The target was the minor tail protein of Gaiavirus, or possibly one domain of it.

Target sequence: MRTRTLEVIAPITPDMEVDVLRWLNRESFEIMAEDRGLMVIDYIETELDPKTISRESRELMPDARWVEFKVVCKYQPEIEELLNQHLGRQDD

Starting nanobody, numbered sequentially along the chain: EVQLVESGGGLVQAGESLRLSCAASGSLSGVILIGWYRQPPGKQREGVAAIVLGLFTNYAESVKGRFAISKANAKNTVYLQMNSLRPEDTAVYYCKVITSLGPYWGQGTQVTVSS

A model of the two together, with the target as the first chain:
Amino acid sequence: MRTRTLEVIAPITPDMEVDVLRWLNRESFEIMAEDRGLMVIDYIETELDPKTISRESRELMPDARWVEFKVVCKYQPEIEELLNQHLGRQDD
Amino acid sequence: EVQLVESGGGLVQAGESLRLSCAASGSLSGVILIGWYRQPPGKQREGVAAIVLGLFTNYAESVKGRFAISKANAKNTVYLQMNSLRPEDTAVYYCKVITSLGPYWGQGTQVTVSS
């Protein structure tokens, strides 16, 4: 079994709350991960201090909360190549 | 900034297939969500299918098993394969991308399914 962390920083605005409830939550990631042969073993949301976000991004979306999503997955080595193709890079 | 251009819409008969394309400017790597939404005549825009964190796919219940979302990273393009089309699928279809800089929408492409 191999492990990979998928992480992204997202601006969460009022109009994105529907997307968060539908697709950006632990339960949704667990369901979607099973379709790809992945098992979610950890899920972390961290609200970031706006001062750590670029001034340009904050000015474009002054009402956004900034959340870092980390999804930690386990998977069989056989899917490594397919996973890298989807993500567009390789991690060691 | 991301620009999105949809194509592939049209008029088809019920039971037929269409493939929509959404060409993006810039890289699709690092995108939080890219997906398809639709607005049926006289109704609110609704989510259809999405790729989340460049890997995970999700679908509206009404299209599961009939529609398939995919992407070609080398072409910076996202596709929606729509099979077994029904008159209820008639709508303007929009591509949406969410990045760290916010959401972006395409202009829309009309899909009309006649019985």
């Amino acid at each position: 079994m191999r492990t990979r962390t998928l992480e992204v920083i997202a601006p969460i605005t009022p109009d994105m709350e529907v997307d968060v409830l539908r697709w950006l939550n632990r339960e949704s990631f667990e369901i979607m991960a099973e379709d790809r042969g992945l098992m979610v073993i950890d899920y972390i949301e961290t609200e970031l201090d706006p001062k750590t976000i670029s001034r340009e991004s904050r000015e474009l979306m002054p009402d956004a909360r900034w959340v870092e999503f980390k999804v930690v997955c386990k998977y069989q080595p056989e899917i490594e190549e397919l996973l890298n193709q989807h993500l567009g890079r390789q991690d060691d | 900034e991301v620009q999105l251009v949809e194509s592939g819409g049209g008029l088809v008969q019920a039971g037929e297939s269409l493939r929509l394309s959404c060409a993006a400017s810039g890289s699709l790597s690092g995108v939080i969500l890219i997906g398809w939404y639709r607005q049926p005549p006289g109704k609110q825009r609704e989510g259809v299918a999405a790729i989340v964190l460049g890997l995970f796919t999700n679908y509206a219940e009404s299209v599961k098993g009939r529609f398939a979302i995919s992407k070609a990273n080398a072409k910076n393009t996202v596709y929606l394969q729509m099979n077994s089309l029904r008159p209820e699928d008639t709508a303007v279809y929009y591509c949406k991308v969410i990045t760290s800089l916010g959401p972006y929408w395409g202009q829309g492409t009309q899909v009309t399914v006649s019985s």

All structures and binding outcomes here were computed predictions, not measurements.

The first mutant changed the binder's Leu33 to Glu in CDR1 and Leu53 to Phe in CDR2. Neither leucine had known contacts, because the starting design, which served as the baseline, could not be placed reliably on the target. When assessed, the mutant was predicted to underperform the baseline. It had no reliable placement either, so the contacts offered no explanation.

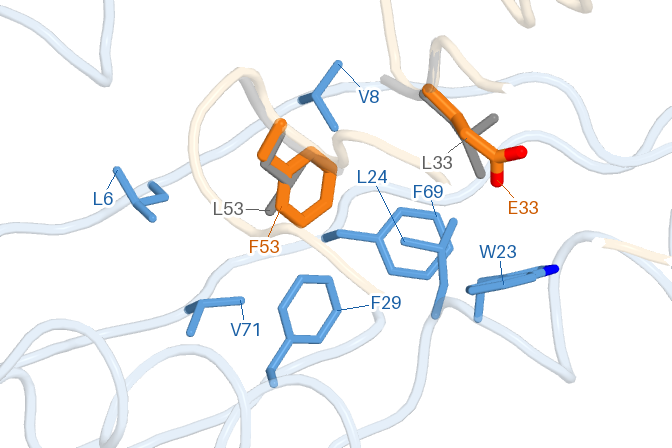
Leu33 to Glu and Leu53 to Phe near target Val8, Trp23 and Phe29, with old side chains gray, new ones orange and target residues blue. Only one of the repeated predictions is pictured each time, with dashes for its possible hydrogen bonds; the text follows the consensus of the predictions, so the two can differ.

The binder's Ala50 to Gly removed a methyl group from CDR2, at another position without known contacts. The swap's predicted effect was to leave binding about as it was. The binding mode remained unresolved, and the alanine was kept.

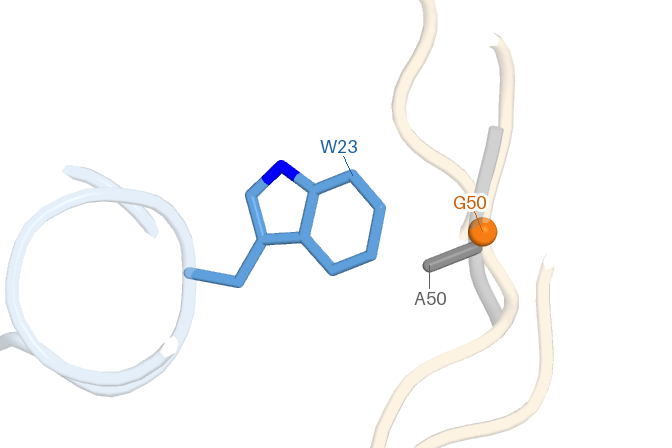
Ala50 to Gly, with target Trp23.

Phe56 to Gln replaced an aromatic ring in the binder's CDR2, its partners still unknown, with a polar amide. This variant was a weaker predicted binder than the baseline. It too lacked a dependable pose, leaving the cause open.

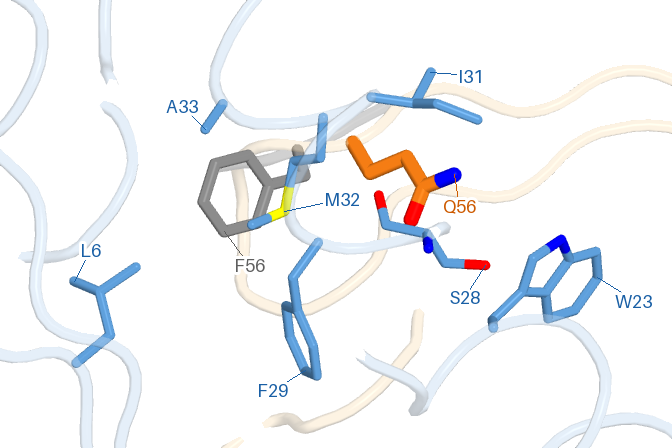
Phe56 to Gln, with target Leu6, Phe29, Met32 and Ala33.

Ile32 to Leu moved the branch point of a CDR1 side chain that had no assignable contacts. Engineered into the baseline, it tightened predicted binding greatly, and the mutant became the new baseline. A credible pose emerged, with the binder's Leu32 nestled against target Val8, Ala10, Leu24 and Phe69. The two isomers are similarly hydrophobic, so shape was the likely difference: leucine branches farther from the backbone and may have fitted this patch more fully.

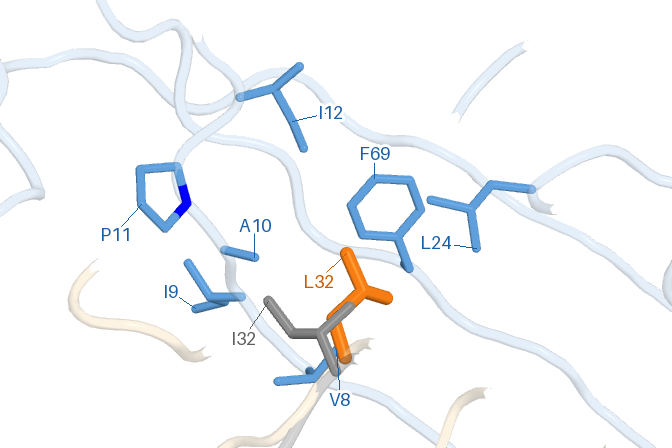
Ile32 to Leu, with target Val8, Ala10, Leu24 and Phe69.

The next mutant paired Leu32 to Phe, at that same patch, with Gly102 to Ser in CDR3, where the glycine only grazed target Pro11 and Met61. In the assessment, its predicted binding fell short of the baseline's. Both new residues kept the old partners, and binder Pro103 gained packing against target Met61. However, binder Leu33 lost target Trp23, and binder Leu55 lost target Leu6. The larger ring may have nudged the binder out of position, though the serine could also have contributed.

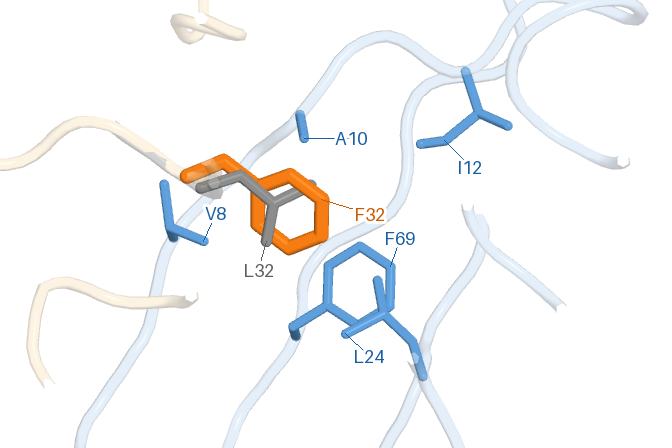
Leu32 to Phe, with target Val8, Ala10, Leu24 and Phe69.

Ser100 to Phe enlarged a CDR3 residue that lightly brushed target Ile9, Ala10, Pro11 and Trp66. What this did to modelled binding was weaken it. The ring did pack against Ile9 and Trp66, so the contacts alone did not explain the decline. A small polar residue may simply have been easier to accommodate beside this target strand.

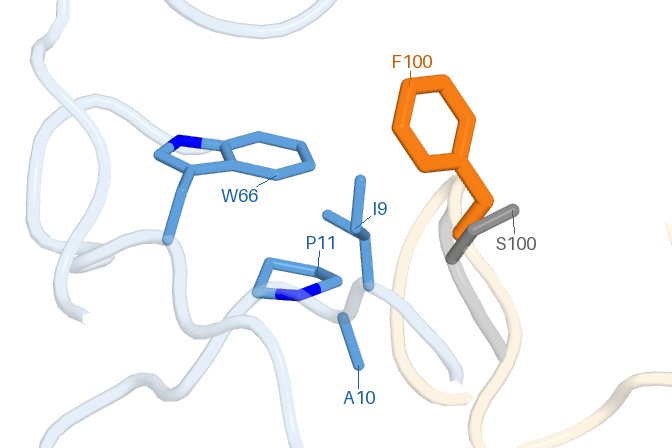
Ser100 to Phe, with target Ile9, Ala10, Pro11 and Trp66.

Leu32 to Gly deleted the binder side chain resting on target Val8, Ala10, Leu24 and Phe69. The glycine variant was predicted to be a far weaker binder than the baseline. No reliable pose survived, suggesting that the leucine was an anchor whose removal left the patch unfilled and the loop more flexible.

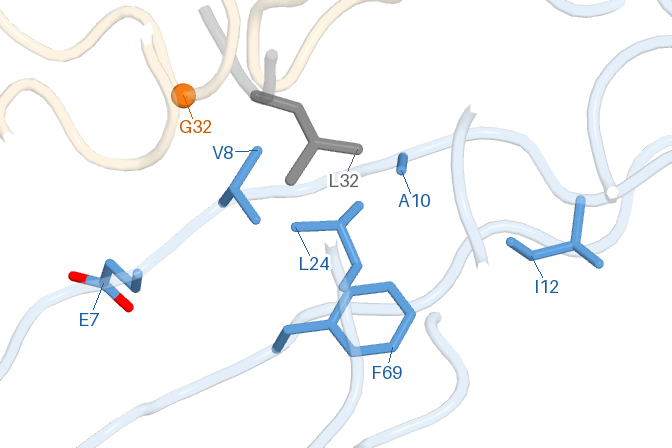
Leu32 to Gly, with target Val8, Ala10, Leu24 and Phe69.

Two acidic swaps came together in the binder, Leu33 to Asp and Leu55 to Glu. Leu33 had leaned on target Trp23. Leu55, in CDR2, had packed against target Leu6, Leu83 and His86, with a backbone hydrogen bond to Arg36. Introduced into the baseline, the pair loosened predicted binding severely, and the pose became uncertain. Burying carboxylates against mostly nonpolar surfaces was probably costly, even with Arg36 nearby, but the two effects could not be separated.

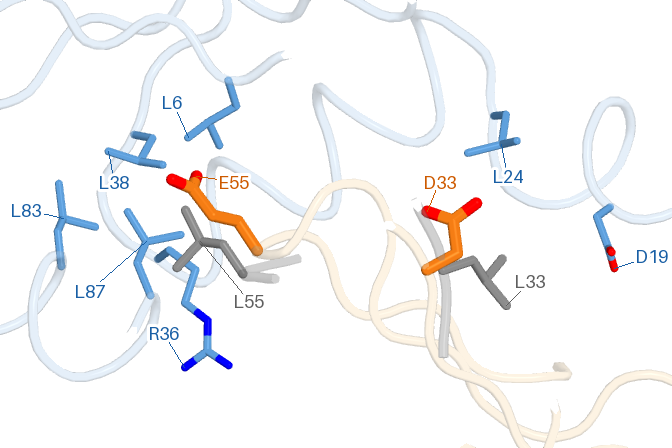
Leu33 to Asp and Leu55 to Glu, laid onto the baseline's pose, with target Leu6, Asp19, Arg36 and Leu83.

Another mutant combined Leu32 to Ile with Leu55 to Ile, altering the binder's contacts with the target's Val8 and Phe69 patch and with its Leu6, Leu83 and His86. Once assessed, it was expected to underperform the baseline by a wide margin. Ile32 no longer reached Phe69. Ile55 kept the backbone hydrogen bond and gained packing on target Arg36 and Leu87, but lost Leu6. Binder Leu53 also came away from target Leu6 and Val71. Since isoleucine at 32 had already done poorly in the starting design, that reversion might have been enough, and the cost of Ile55 remained unclear.

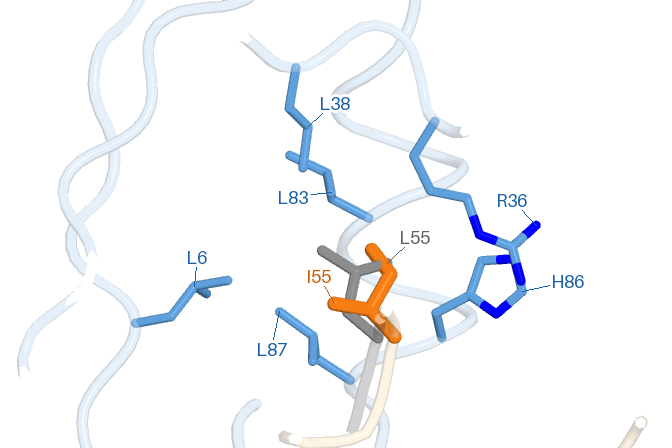
Leu55 to Ile, with target Leu6, Arg36, Leu83, His86 and Leu87.

Leu33 to Asn put a polar group of similar size where the binder lay against target Trp23. The computed effect was to weaken binding. Asparagine made only glancing contact with target Val20 and Trp23, and an amide was probably a poorer partner for the indole ring than a hydrocarbon.

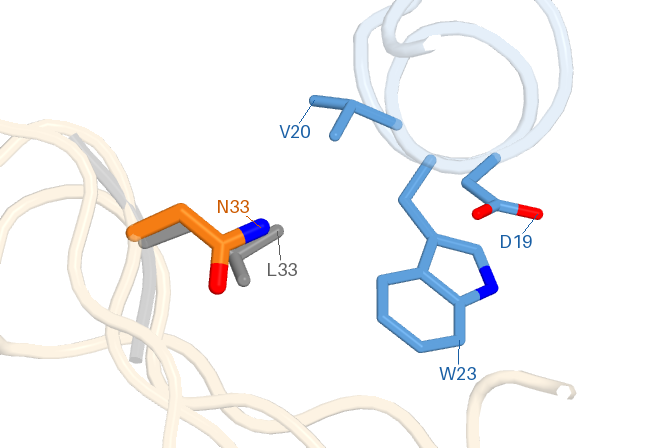
Leu33 to Asn, with target Asp19, Val20 and Trp23.

Leu53 to Arg was tried with Ser100 to Ala. The binder's Leu53 had sat among target Leu6, Val8, Phe29 and Val71, while Ser100 had only skimmed the strand around target Ile9. This variant was a much weaker predicted binder than the baseline and could not be placed with confidence. A long, charged side chain in a wholly hydrophobic site was the likelier cause, although neither swap was tested alone.

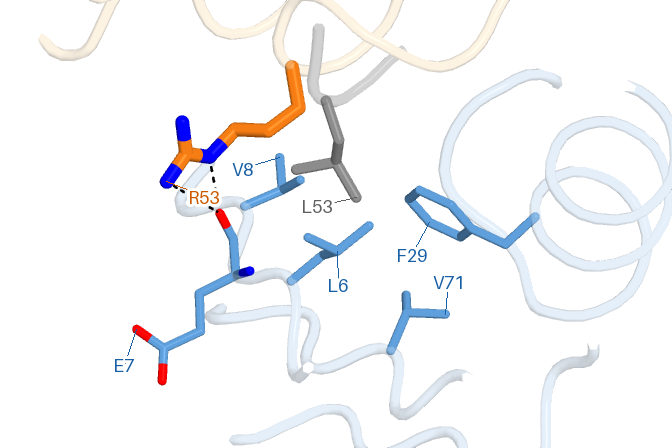
Leu53 to Arg, with target Leu6, Val8, Phe29 and Val71.

Ala50 to Gln and Lys96 to Asp followed as a pair. The binder's Ala50 had packed on target Trp23, and its CDR3 Lys96 had formed a salt bridge with target Asp19. Built into the baseline, these swaps sharply loosened predicted binding and left no dependable pose. The charge reversal would have set one carboxylate against another, and glutamine may have crowded the tryptophan. Either could have accounted for the loss.

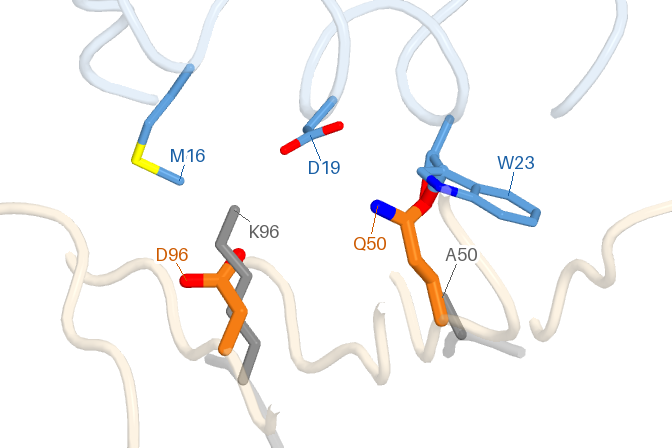
Ala50 to Gln and Lys96 to Asp, with target Met16, Asp19 and Trp23.

The next mutant carried Leu32 to Val and Phe56 to Met. Leu32 had filled the patch by target Phe69, and Phe56 had lain against target Leu6, Phe29, Met32, Ala33 and Leu38. On assessment, the binder's predicted performance was far below the baseline's, and its pose was unresolved. Both replacements were hydrophobic, which suggested that at least one of these sites also demanded a particular size and shape.

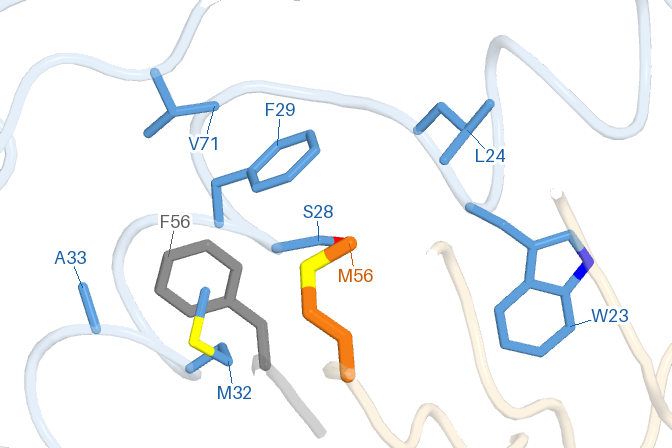
Phe56 to Met, with target Phe29, Met32, Ala33 and Val71.

Gly30 to Ala in CDR1 was combined with Leu55 to Ser. The glycine had scarcely met target Val8, whereas the leucine had rested on target Leu6, Leu83 and His86. Together, the swaps weakened predicted binding drastically, with no trustworthy pose remaining. Serine probably left too little nonpolar surface at 55, though alanine may also have restricted the shape of CDR1.

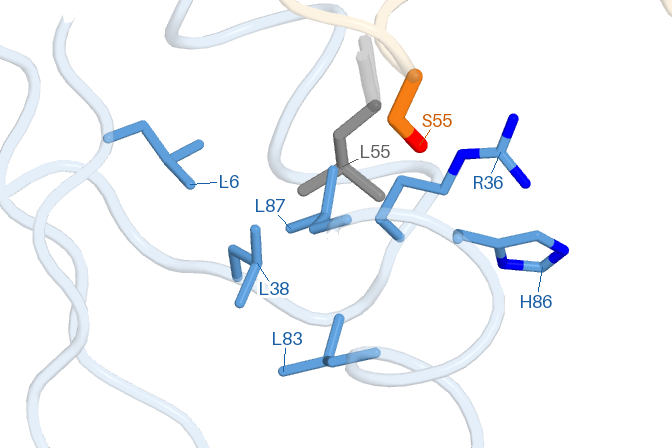
Leu55 to Ser, with target Leu6, Arg36, Leu83 and His86.

Asn58 to Gly removed a side chain in the binder's CDR2 that had packed against target Trp23 and Met32. The variant was a stronger predicted binder than the baseline and took its place. Glycine made only faint contact with those residues, and binder Leu33 lost its packing on Trp23, so added contact did not explain the gain. Removing a polar amide from a hydrophobic surface, or freeing the backbone, may have helped.

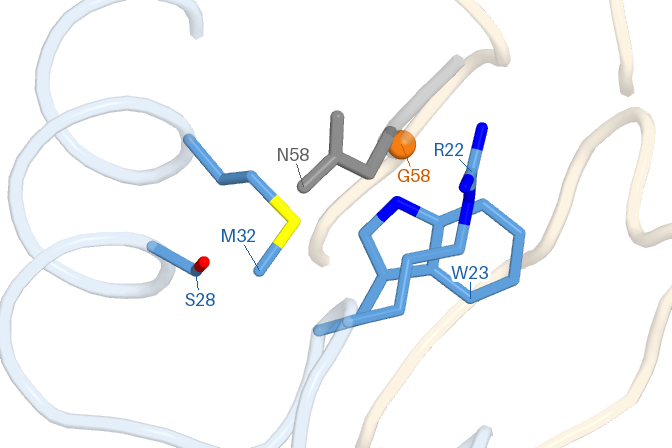
Asn58 to Gly, with target Arg22, Trp23, Ser28 and Met32.

Phe56 to Val shortened the binder residue that now spanned target Leu6, Phe29, Met32, Ala33, Leu38 and Val71. Engineered into the baseline, it greatly loosened modelled binding. The complex lost its defined pose, probably because valine could not cover the broad surface that the ring had occupied.

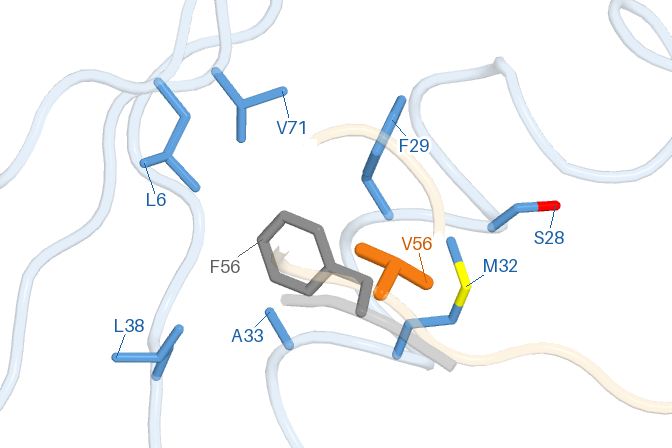
Phe56 to Val, laid onto the baseline's pose, with target Leu6, Phe29, Met32, Ala33 and Leu38.

Leu33 to Lys introduced a positive charge where the binder now only brushed target Trp23. When evaluated, the mutant was predicted to underperform the baseline badly. Lysine did pack on Trp23, so the contacts left the result unexplained. Every polar or charged replacement at 33 had come in a poorer design, hinting that the position was too sheltered from water to suit them.

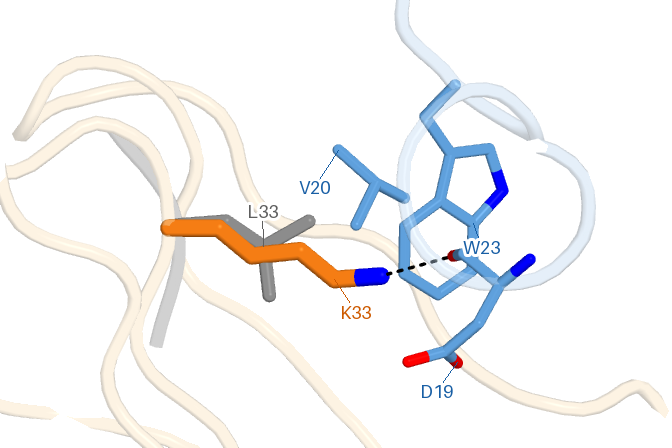
Leu33 to Lys, with target Asp19, Val20 and Trp23.

Ser29 to Phe in CDR1 came with Val52 to Ile in CDR2. The binder's Ser29 had made no consistent target contact, and its Val52 had packed on target Phe29. The pair's predicted effect was to strengthen binding, and this mutant became the baseline. The new phenylalanine also lacked a steady partner, but Ile52 extended its packing to target Trp23 and Met32. Binder Leu33 regained Trp23, and binder Ser100 formed a hydrogen bond to the backbone of target Ile9. Fuller packing at 52 was a plausible cause, though an indirect effect of the CDR1 swap could not be excluded.

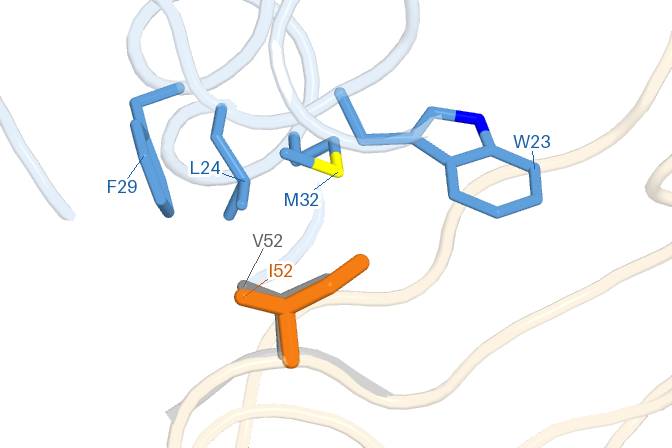
Val52 to Ile, with target Trp23, Leu24, Phe29 and Met32.

Phe56 to Met was then made alone, replacing the binder ring that lay on target Leu6, Phe29, Met32, Ala33 and Leu38. This variant was computed to be a far weaker binder than the baseline. Methionine held on to target Phe29, Met32 and Ala33 but missed Leu6 and Leu38. Binder Leu33 and Leu55 lost their packing on target Trp23 and Arg36, respectively, and the Ser100 hydrogen bond disappeared. Together with the glutamine and valine results, this suggested that the broad, rigid ring helped seat the whole interface.

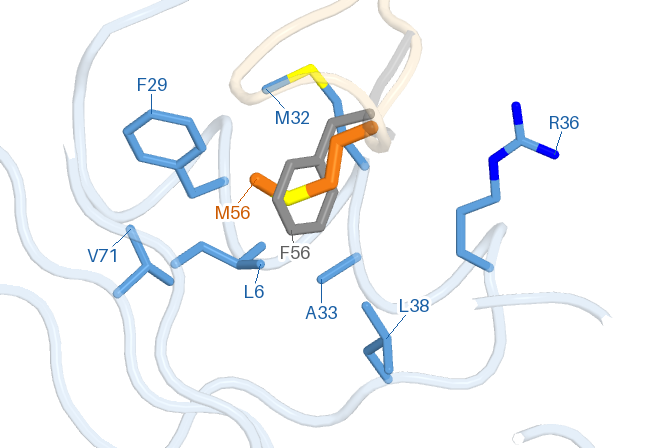
Phe56 to Met, with target Leu6, Phe29, Met32, Ala33 and Leu38.

The best design overall carried Ser29 to Phe, Ile32 to Leu, Val52 to Ile and Asn58 to Gly. It was predicted to bind far better than the starting nanobody, although its modelled interface was only moderately certain.

Final sequence: EVQLVESGGGLVQAGESLRLSCAASGSLFGVLLIGWYRQPPGKQREGVAAIILGLFTGYAESVKGRFAISKANAKNTVYLQMNSLRPEDTAVYYCKVITSLGPYWGQGTQVTVSS

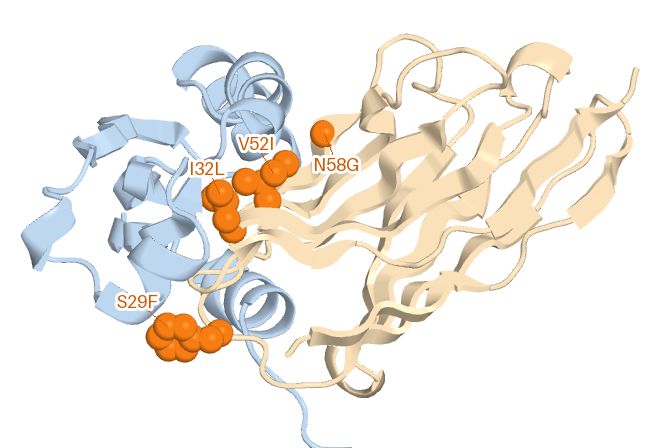
The whole final complex, with the target pale blue, the binder pale orange and side chains that differ from the start as orange spheres.

For this target, the predictions favored closely fitted hydrophobic side chains in CDR1 and CDR2. The best-supported were leucine at binder position 32, against target Val8, Ala10, Leu24 and Phe69, and phenylalanine at 56, across target Leu6, Phe29, Met32, Ala33 and Leu38. Binder Leu53 and Leu55 extended that packing toward target Val71 and Leu83, though they were only ever changed alongside other residues. Around target Trp23, the preferred binder combination was Leu33, a small Ala50, Ile52 and Gly58.

Polar contacts completed the modelled interface. Binder Lys96 and Tyr37 engaged target Asp19, Leu55 made its backbone hydrogen bond to target Arg36, and Ser100 bonded to the backbone of target Ile9. The framework's Lys71 and Asn73 reached the backbone of target His86 and Gln85, while binder Ile98 and Pro103 packed on target Met16. None of those last four binder residues, nor Tyr37, was varied.

The predictions argued against shrinking or reshaping the binder's side chains at 32 and 56, making 33 polar or charged, and adding a bulky ring at 100. With less certainty, they also disfavored charged or polar residues at 53 and 55 and an acid facing target Asp19. Even among hydrophobic residues, they favored the one whose shape matched its site.